The target is a DUF4123 domain-containing protein from Herbaspirillum, possibly just one domain of it: MSASLLHGRIKALPKPLPGEHLHVLVDGFQYAEMNLPARLAEQPGAQALFAGTEEESLKEDGPWLLAVQLQSEALCRDLLALEQCKPAVSWIYAALGTAELAAHLKARLDMRLPDGRSALVRFWDPRVLATLAQRLDEAQRLVFFDSLREWHFLLDGRPVHIGRDHD

The starting design is an 82-residue minibinder: MIDFSEYIKDFTEKEKEVFEKVAKKIEEGKIDVREELKKAVKELVPPEEAPKIFLKIHNKYFTEFKFIEKLLKENKFIKFPQ

Here is the predicted structure of the unmutated complex.
């Protein structure tokens, strides 16, 4: 991946505020399809969001959460390349450590329906995430995006972000 | 009923079998897609292939946005666990 592609996307992703961390959320299935050299499970501090859930057996191919400051430049470049060609990557700004953010996201994997059913919510797919941001009511948005300042992703190649924005 | 034939035309025969078994359950009106897909994969697919086939098919049910939009439209009082 060229340095110019990395440089362009990095300029569009602002630096975290003081006290914040930047995390990247990666679809492990689509990451594996790219045959990239690094294994997400081996990265420092990596959290598989399916670990400890009903989807435990799927965890390697599920969503992975990584603290960007702990990752190599090479991996970050590969994730930026993946973002450009697949709906598999998003970036989260929050004043949460990786374990706390992982627990926050794990709690949002299940959407409880009024009839008692539950649905696995694929928020690690930017297309689903955009639909949630558009369709959740104000109270649901506050709960879903609680403690997250901004969530950045590409939608049809265009940078967008959503957040806990009351206005 | 959503017609998925164009969306699964490139699936293997096994993947189509799993997808269609779940789709039939959806038509019968008792649907938890996650649970029916887990059952179908366990019944029809070797364990070493099960995770990728589950996620591929779950993606097709939800990645086209029709299912997530339909769920939100039909269930506007949805709650997320705390």
């Amino acid at each position: 991946m060229s340095a110019s592609l990395l440089h362009g996307r990095i300029k569009a992703l602002p630096k975290p505020l003081p006290g914040e961390h930047l995390h990247v959320l990666v679809d492990g299935f689509q990451y594996a399809e790219m045959n990239l050299p690094a294994r997400l499970a081996e990265q420092p501090g990596a959290q598989a969001l399916f670990a400890g859930t009903e989807e435990e057996s799927l965890k390697e191919d599920g969503p992975w959460l990584l603290a960007v400051q702990l990752q190599s430049e090479a991996l970050c470049r590969d994730l930026l390349a993946l973002e450009q060609c697949k709906p598999a990557v998003s970036w989260i700004y929050a004043a949460l450590g990786t374990a706390e953010l992982a627990a926050h996201l794990k709690a949002r994997l299940d959407m409880r329906l009024p009839d008692g059913r539950s649905a696995l919510v694929r928020f690690w797919d930017p297309r689903v995430l955009a639909t949630l941001a558009q369709r959740l009511d104000e109270a649901q948005r506050l709960v879903f995006f609680d403690s997250l300042r901004e969530w950045h992703f590409l939608l049809d190649g265009r940078p967008v972000h959503i957040g806990r924005d009351h206005d | 009923m959503i017609d998925f034939s164009e969306y699964i035309k490139d699936f293997t025969e096994k993947e189509k079998e799993v997808f269609e078994k779940v789709a039939k359950k959806i038509e019968e009106g008792k649907i938890d897609v996650r649970e029916e897909l887990k059952k179908a994969v366990k019944e029809l697919v070797p364990p070493e292939e099960a995770p990728k086939i589950f996620l591929k098919i779950h993606n097709k049910y939800f990645t086209e946005f029709k299912f997530i939009e339909k769920l939100l439209k039909e269930n506007k009082f949805i709650k997320f666990p705390q």

The site has several parts. The target's acidic Glu54, Glu55 and Asp110 face helix 3 of the binder, while its Phe29, Leu58, Asp61 and Arg122 meet helix 4. Binder helix 5 and the tail after it lie along the target strand carrying Met111 and reach the helices bearing Thr131, Arg135, Gln140 and Phe144.

None of these binders has been made or tested, so all structures and binding outcomes are predictions. Each variant is built on, and compared with, the best design so far, called the baseline.

## Variant 1: T63P and K76R

With T63P and K76R, the design ranks worse. In the baseline, Thr63 of helix 4 hydrogen-bonds to the target's Asp125 and rests against Arg127, while the backbone of Lys76, in the tail, bonds to the target's Gln140. The variant has no reliable pose. Proline lacks threonine's hydroxyl and can disturb a helix, making it a plausible cause, but neither substitution is tried alone.

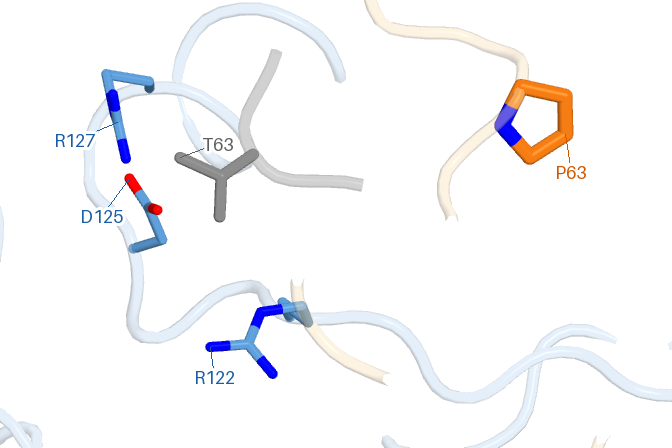
T63P, laid onto the earlier design's pose near target Arg122, Asp125 and Arg127, with the old side chain gray, the new one orange and target residues blue. Dashes in these pictures mark polar contacts in a single prediction; some don't hold up in repeat predictions, and the text doesn't count them.

## Variant 2: E35Y

E35Y ranks worse. Glu35, in helix 3, lies near the target's Glu54, so removing its negative charge might be expected to relieve repulsion. Yet the tyrosine variant cannot be placed confidently on the target, and the contacts do not explain why.

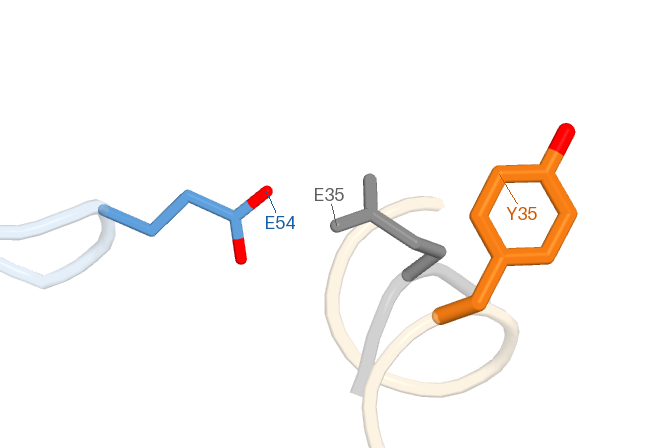
E35Y with the target's Glu54.

## Variant 3: L55M and H58V

The pair L55M and H58V ranks below the baseline. Both sit in helix 4, where Leu55 touches the target's Leu58 and Asp61, and His58 lies against its Leu120 and hydrogen-bonds to its Arg122. No trustworthy pose emerges. A valine side chain cannot make that bond and suits helices less well, though this comparison cannot separate the two changes.

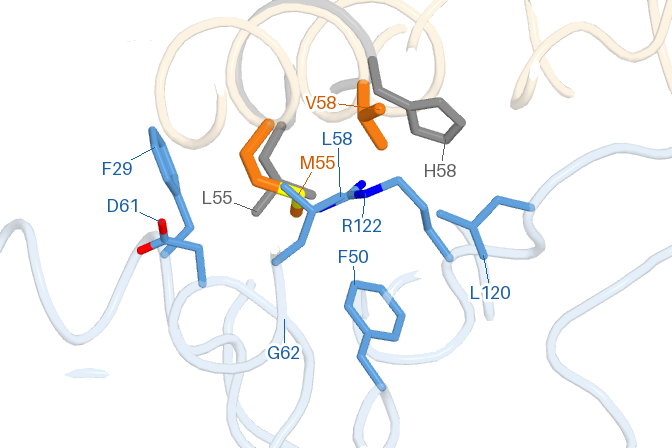
L55M and H58V near target Phe29, Leu58, Asp61, Leu120 and Arg122.

## Variant 4: F62D and I68F

F62D and I68F together rank better. In helix 5, Ile68 touches only the target's Thr131, whereas Phe68 also reaches Met111, Val121, Val128 and Leu132. The ring appears to fill a hydrophobic hollow that isoleucine cannot. In helix 4, Asp62 lies against the target's Arg122 as Phe62 does, adding a complementary charge but no salt bridge. The credit cannot be divided, and both substitutions enter the baseline.

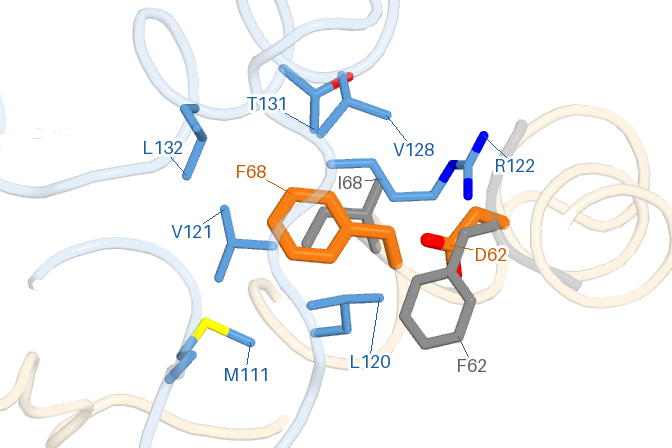
F62D and I68F with target Met111, Val121, Arg122, Val128, Thr131 and Leu132.

## Variant 5: P51A

On its own, P51A ranks worse. Pro51, in helix 4, sits against the target's Leu58, and with alanine the binder's placement becomes uncertain. Proline's rigid ring may both supply nonpolar contact and hold this stretch of helix in shape.

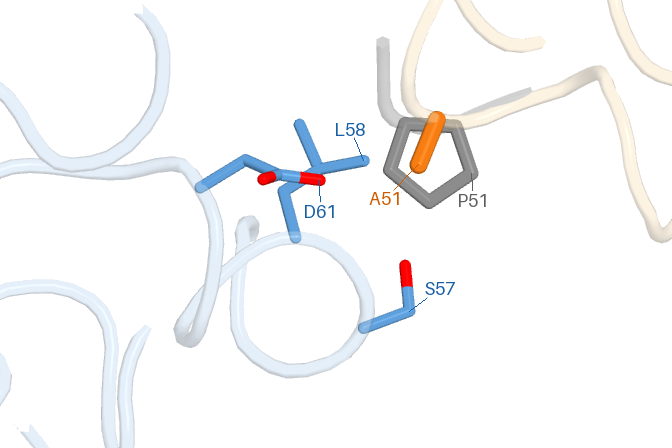
P51A beside target Ser57, Leu58 and Asp61.

## Variant 6: K52H

The K52H variant ranks worse. Lys52, in helix 4, lies against the target's Phe29 and forms a salt bridge with its Asp61. Histidine gives no dependable pose. Being shorter and mostly uncharged, it probably cannot replace lysine's combination of a flexible hydrocarbon stem and a positive tip.

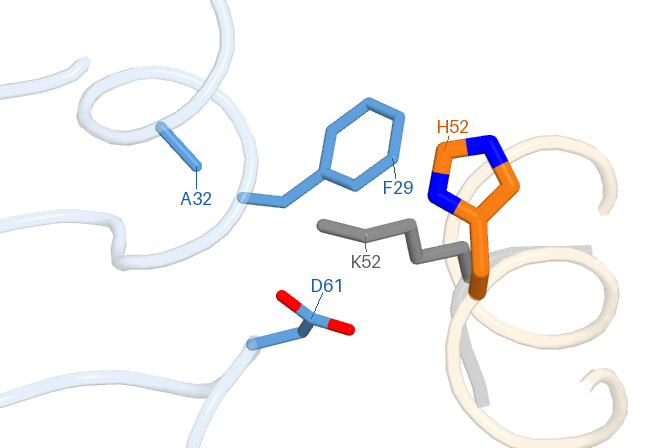
K52H among target Phe29, Ala32 and Asp61.

## Variant 7: K52R and E69I

Combining K52R with E69I ranks far worse, and the complex is not confidently modelled. Arginine keeps the charge facing the target's Asp61, although its broad tip may fit differently. In helix 5, Glu69 touches the target's Thr131 and forms a salt bridge with Arg135, which isoleucine cannot do. Either change, or both, could be responsible.

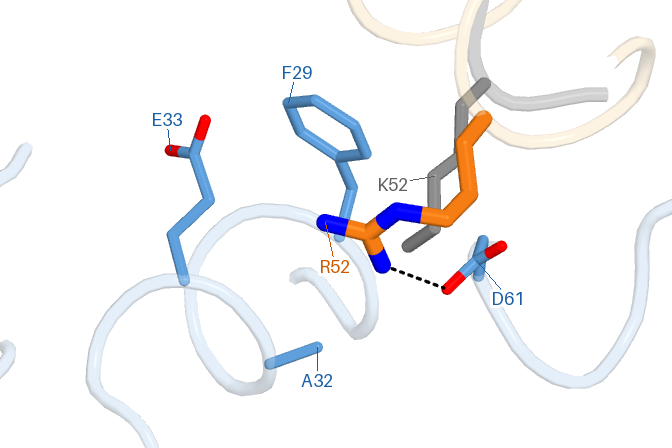
K52R near target Phe29, Ala32, Glu33 and Asp61.

## Variant 8: N59D

N59D ranks about the same, so the baseline stands. Like asparagine, the aspartate in helix 4 rests on the target's Arg122. It gains a salt bridge to the target's Arg127 but also sits near the negative Asp125, and the attraction and repulsion may cancel.

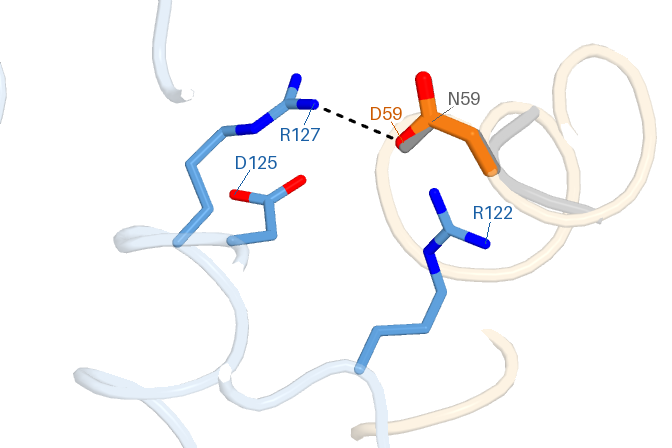
N59D with target Arg122, Asp125 and Arg127.

## Variant 9: F77E and I78F

Two tail substitutions, F77E and I78F, yield a design that ranks better. Ile78 contacts the target's Met111 and bonds through its backbone to Gln140. Phe78 keeps both interactions and extends its packing to Leu132, Leu136 and Gln140. Binder position 77 only grazes the target with either side chain. Fuller hydrophobic packing at 78 is the likelier explanation, though it is not isolated, and both changes are kept.

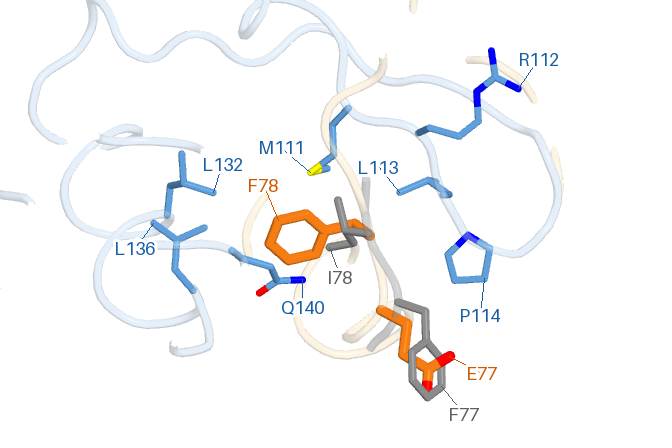
F77E and I78F near target Met111, Pro114, Leu132, Leu136 and Gln140.

## Variant 10: I31V

I31V ranks better and becomes the baseline. This loop residue hydrogen-bonds to the target's Arg117 through its backbone, whether it is isoleucine or valine. The contacts therefore offer no explanation for the gain.

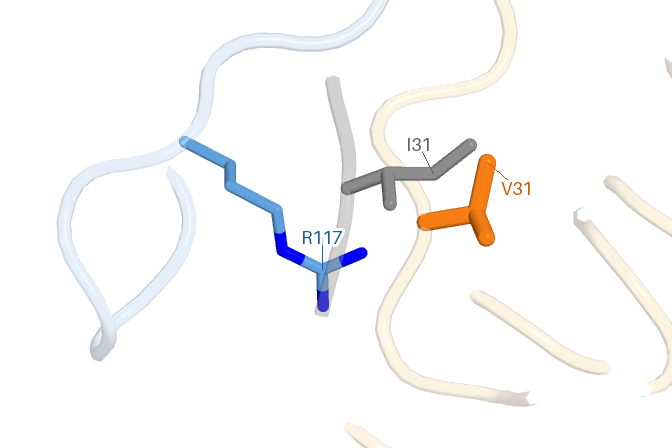
I31V next to the target's Arg117.

## Variant 11: L55M, E69D and K79E

With L55M, E69D and K79E, the design ranks better, and all three carry forward. Met55 trades leucine's contact with the target's Leu58 for Phe29 and Phe50, while still touching Asp61. Flexible methionine often fits well against aromatic rings. Asp69 preserves the salt bridge to the target's Arg135. Glu79 keeps the tail's backbone pairing with the target's Arg112 and now packs against it, with an opposite charge in place of a like one.

The gain, which belongs to the set, comes even though binder Arg34 and Lys38 lose their salt bridges to the target's Glu54. It also suggests that H58V was the liability in variant 3, although the backgrounds differ.

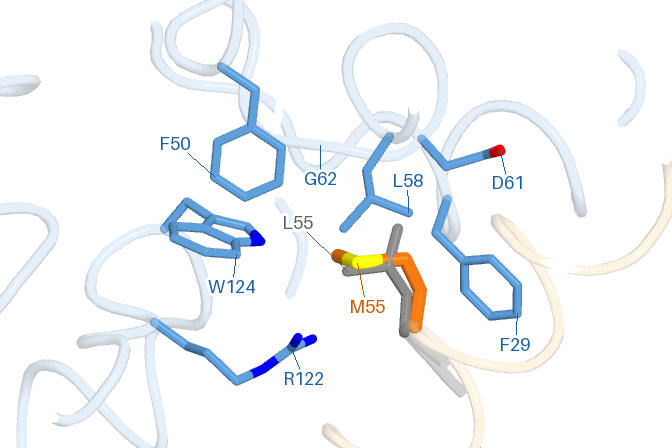
L55M among target Phe29, Phe50, Leu58, Asp61 and Trp124.

## Variant 12: F68L and E77I

F68L with E77I ranks worse. Phe68 presses against the target's Met111, Val128 and Leu132, but leucine only brushes that hollow. Ile77 picks up contact with the target's Pro114, while binder Val31 loses its backbone bond to Arg117. Although two residues change, the result agrees with variant 4 in suggesting that position 68 needs a large ring.

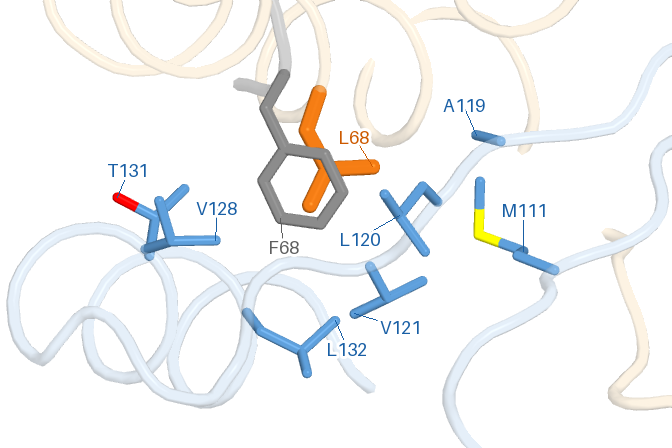
F68L near target Met111, Ala119, Val121, Val128 and Leu132.

## Variant 13: E77D

The ranking is essentially unchanged by E77D, and Glu77 stays. Both acids merely skim the target's Pro114 and Gln140, so shortening this tail side chain presumably alters little.

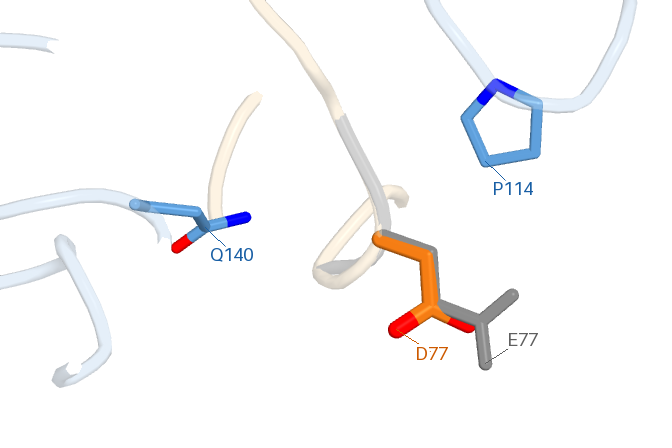
E77D with target Pro114 and Gln140.

## Variant 14: N59G

N59G ranks better and is adopted. In the baseline, Asn59 rests on the target's Arg122 and hydrogen-bonds to Arg127. Glycine gives up that bond and hardly reaches Arg122, but neighbouring binder His58 regains its hydrogen bond to Arg122. Removing the side chain may give that arginine room to settle, which the similarly sized aspartate of variant 8 would not.

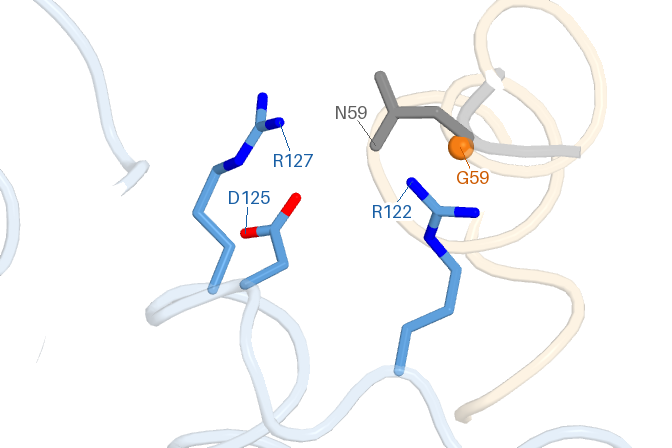
N59G beside target Arg122, Asp125 and Arg127.

## Variant 15: V31I and F80L

The design carrying V31I and F80L ranks worse. Phe80, in the tail, nestles among the target's Arg108, Met111, Leu132, Leu136, Val143 and Phe144, whereas leucine reaches only Phe144. Binder Phe78 also loses touch with the target's Leu132. This thinner packing probably matters, but Ile31, despite keeping its backbone bond, reverses the gain of variant 10 and may share the blame.

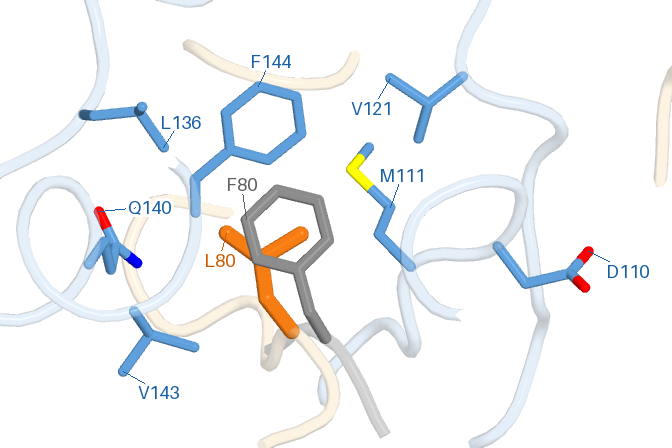
F80L near target Met111, Leu136, Val143 and Phe144.

## Variant 16: D32S, R34K and P81I

Together, D32S, R34K and P81I rank about level with the baseline and are not kept. Ser32, in a loop, gains a hydrogen bond to the backbone of the target's Ser118. In helix 3, Lys34 adds a salt bridge to the target's Glu54 but gives up arginine's contacts with Ser118 and Leu120. In the tail, Ile81 pairs its backbone with the target's Asp110, while Phe78 loses its bond to Gln140. Gains and losses seem to balance.

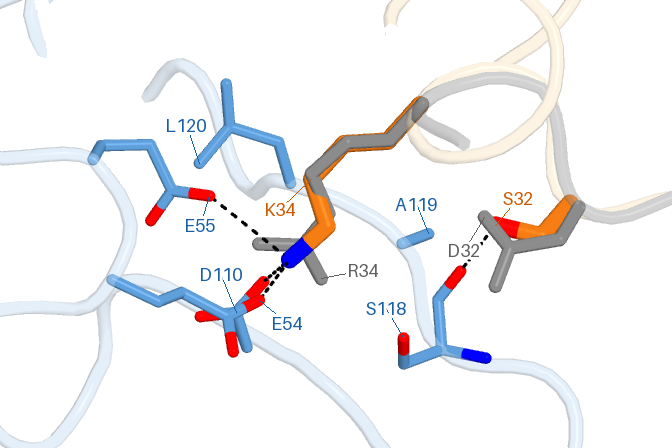
D32S and R34K with target Glu54, Glu55, Asp110, Ser118 and Leu120.

## Variant 17: R34K and P81I

R34K and P81I without the serine also rank about the same, leaving the baseline in place. Lys34 again bridges to the target's Glu54, Glu55 and Asp110. Ile81, which has the backbone NH that proline lacks, again bonds to Asp110, and Phe78 again loses hold of the target's Leu132 and its bond to Gln140. Comparison with variant 16 suggests that D32S contributes little.

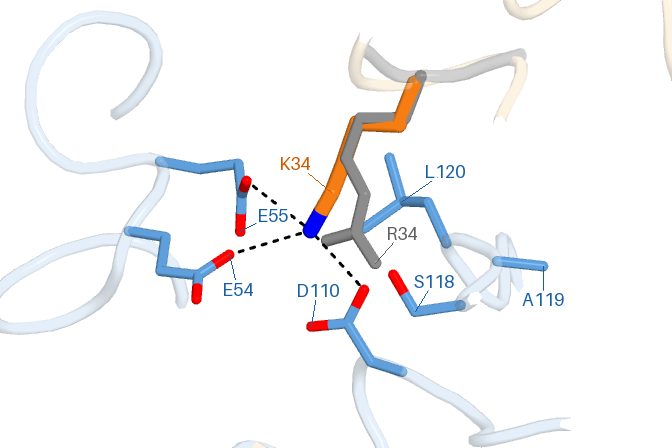
R34K near target Glu54, Glu55, Asp110, Ser118 and Leu120.

## Variant 18: Q82M

Q82M ranks neither better nor worse and is not adopted. The binder's terminal glutamine just grazes the target's Arg108 and Val143, while methionine packs against Val143. A small contact at a probably mobile chain end may count for little.

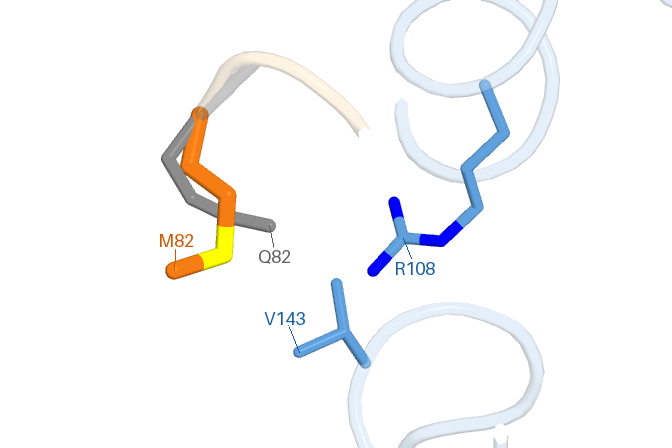
Q82M with target Arg108 and Val143.

## What this target wants from a binder

The best design is variant 14, which ranks far better than the start and has a confidently predicted interface. It carries I31V, L55M, N59G, F62D, I68F, E69D, F77E, I78F and K79E: MIDFSEYIKDFTEKEKEVFEKVAKKIEEGKVDVREELKKAVKELVPPEEAPKIFMKIHGKYDTEFKFFDKLLKENKEFEFPQ

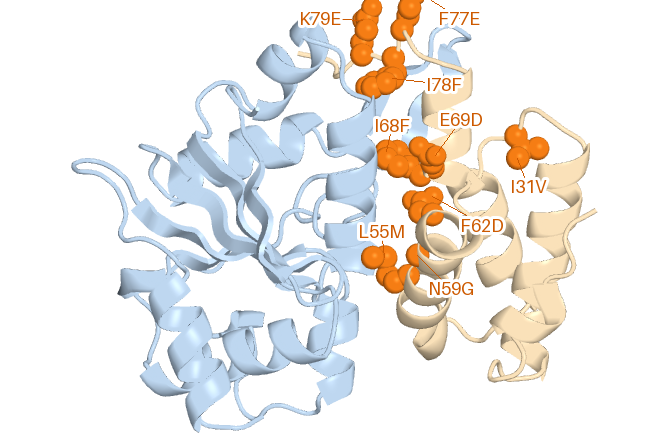
The final complex, with the target pale blue, the binder pale orange and the side chains that differ from the start as orange spheres.

The predictions favor large aromatic side chains at binder positions 68, 78 and 80, covering the hydrophobic surface around the target's Met111 and Leu132. Designs with leucine at 68 or 80 pack less fully and rank worse, though each carries a second change. Backbone hydrogen bonds from binder residues 76, 78 and 79 to the target's Gln140 and Arg112 position the tail.

In helix 4, the predictions favor Pro51 against the target's Leu58, Lys52 at its Asp61, and Met55 against its aromatic rings. Near the target's Arg122, they favor histidine at 58 and glycine at 59, with Asp62 accommodated alongside. The best design also pairs an acid at 69 with the target's Arg135, and positive residues at 34 and 38 with its acidic patch. Valine is preferred to isoleucine at 31, for reasons the contacts do not show.

The changes to avoid, on these predictions, are tyrosine at 35, alanine at 51 and histidine at 52. Valine at 58, proline at 63, arginine at 52 or 76 and isoleucine at 69 are suspect but appear only in pairs. Swapping acids at 77 or adding contact at 82 brings no predicted benefit.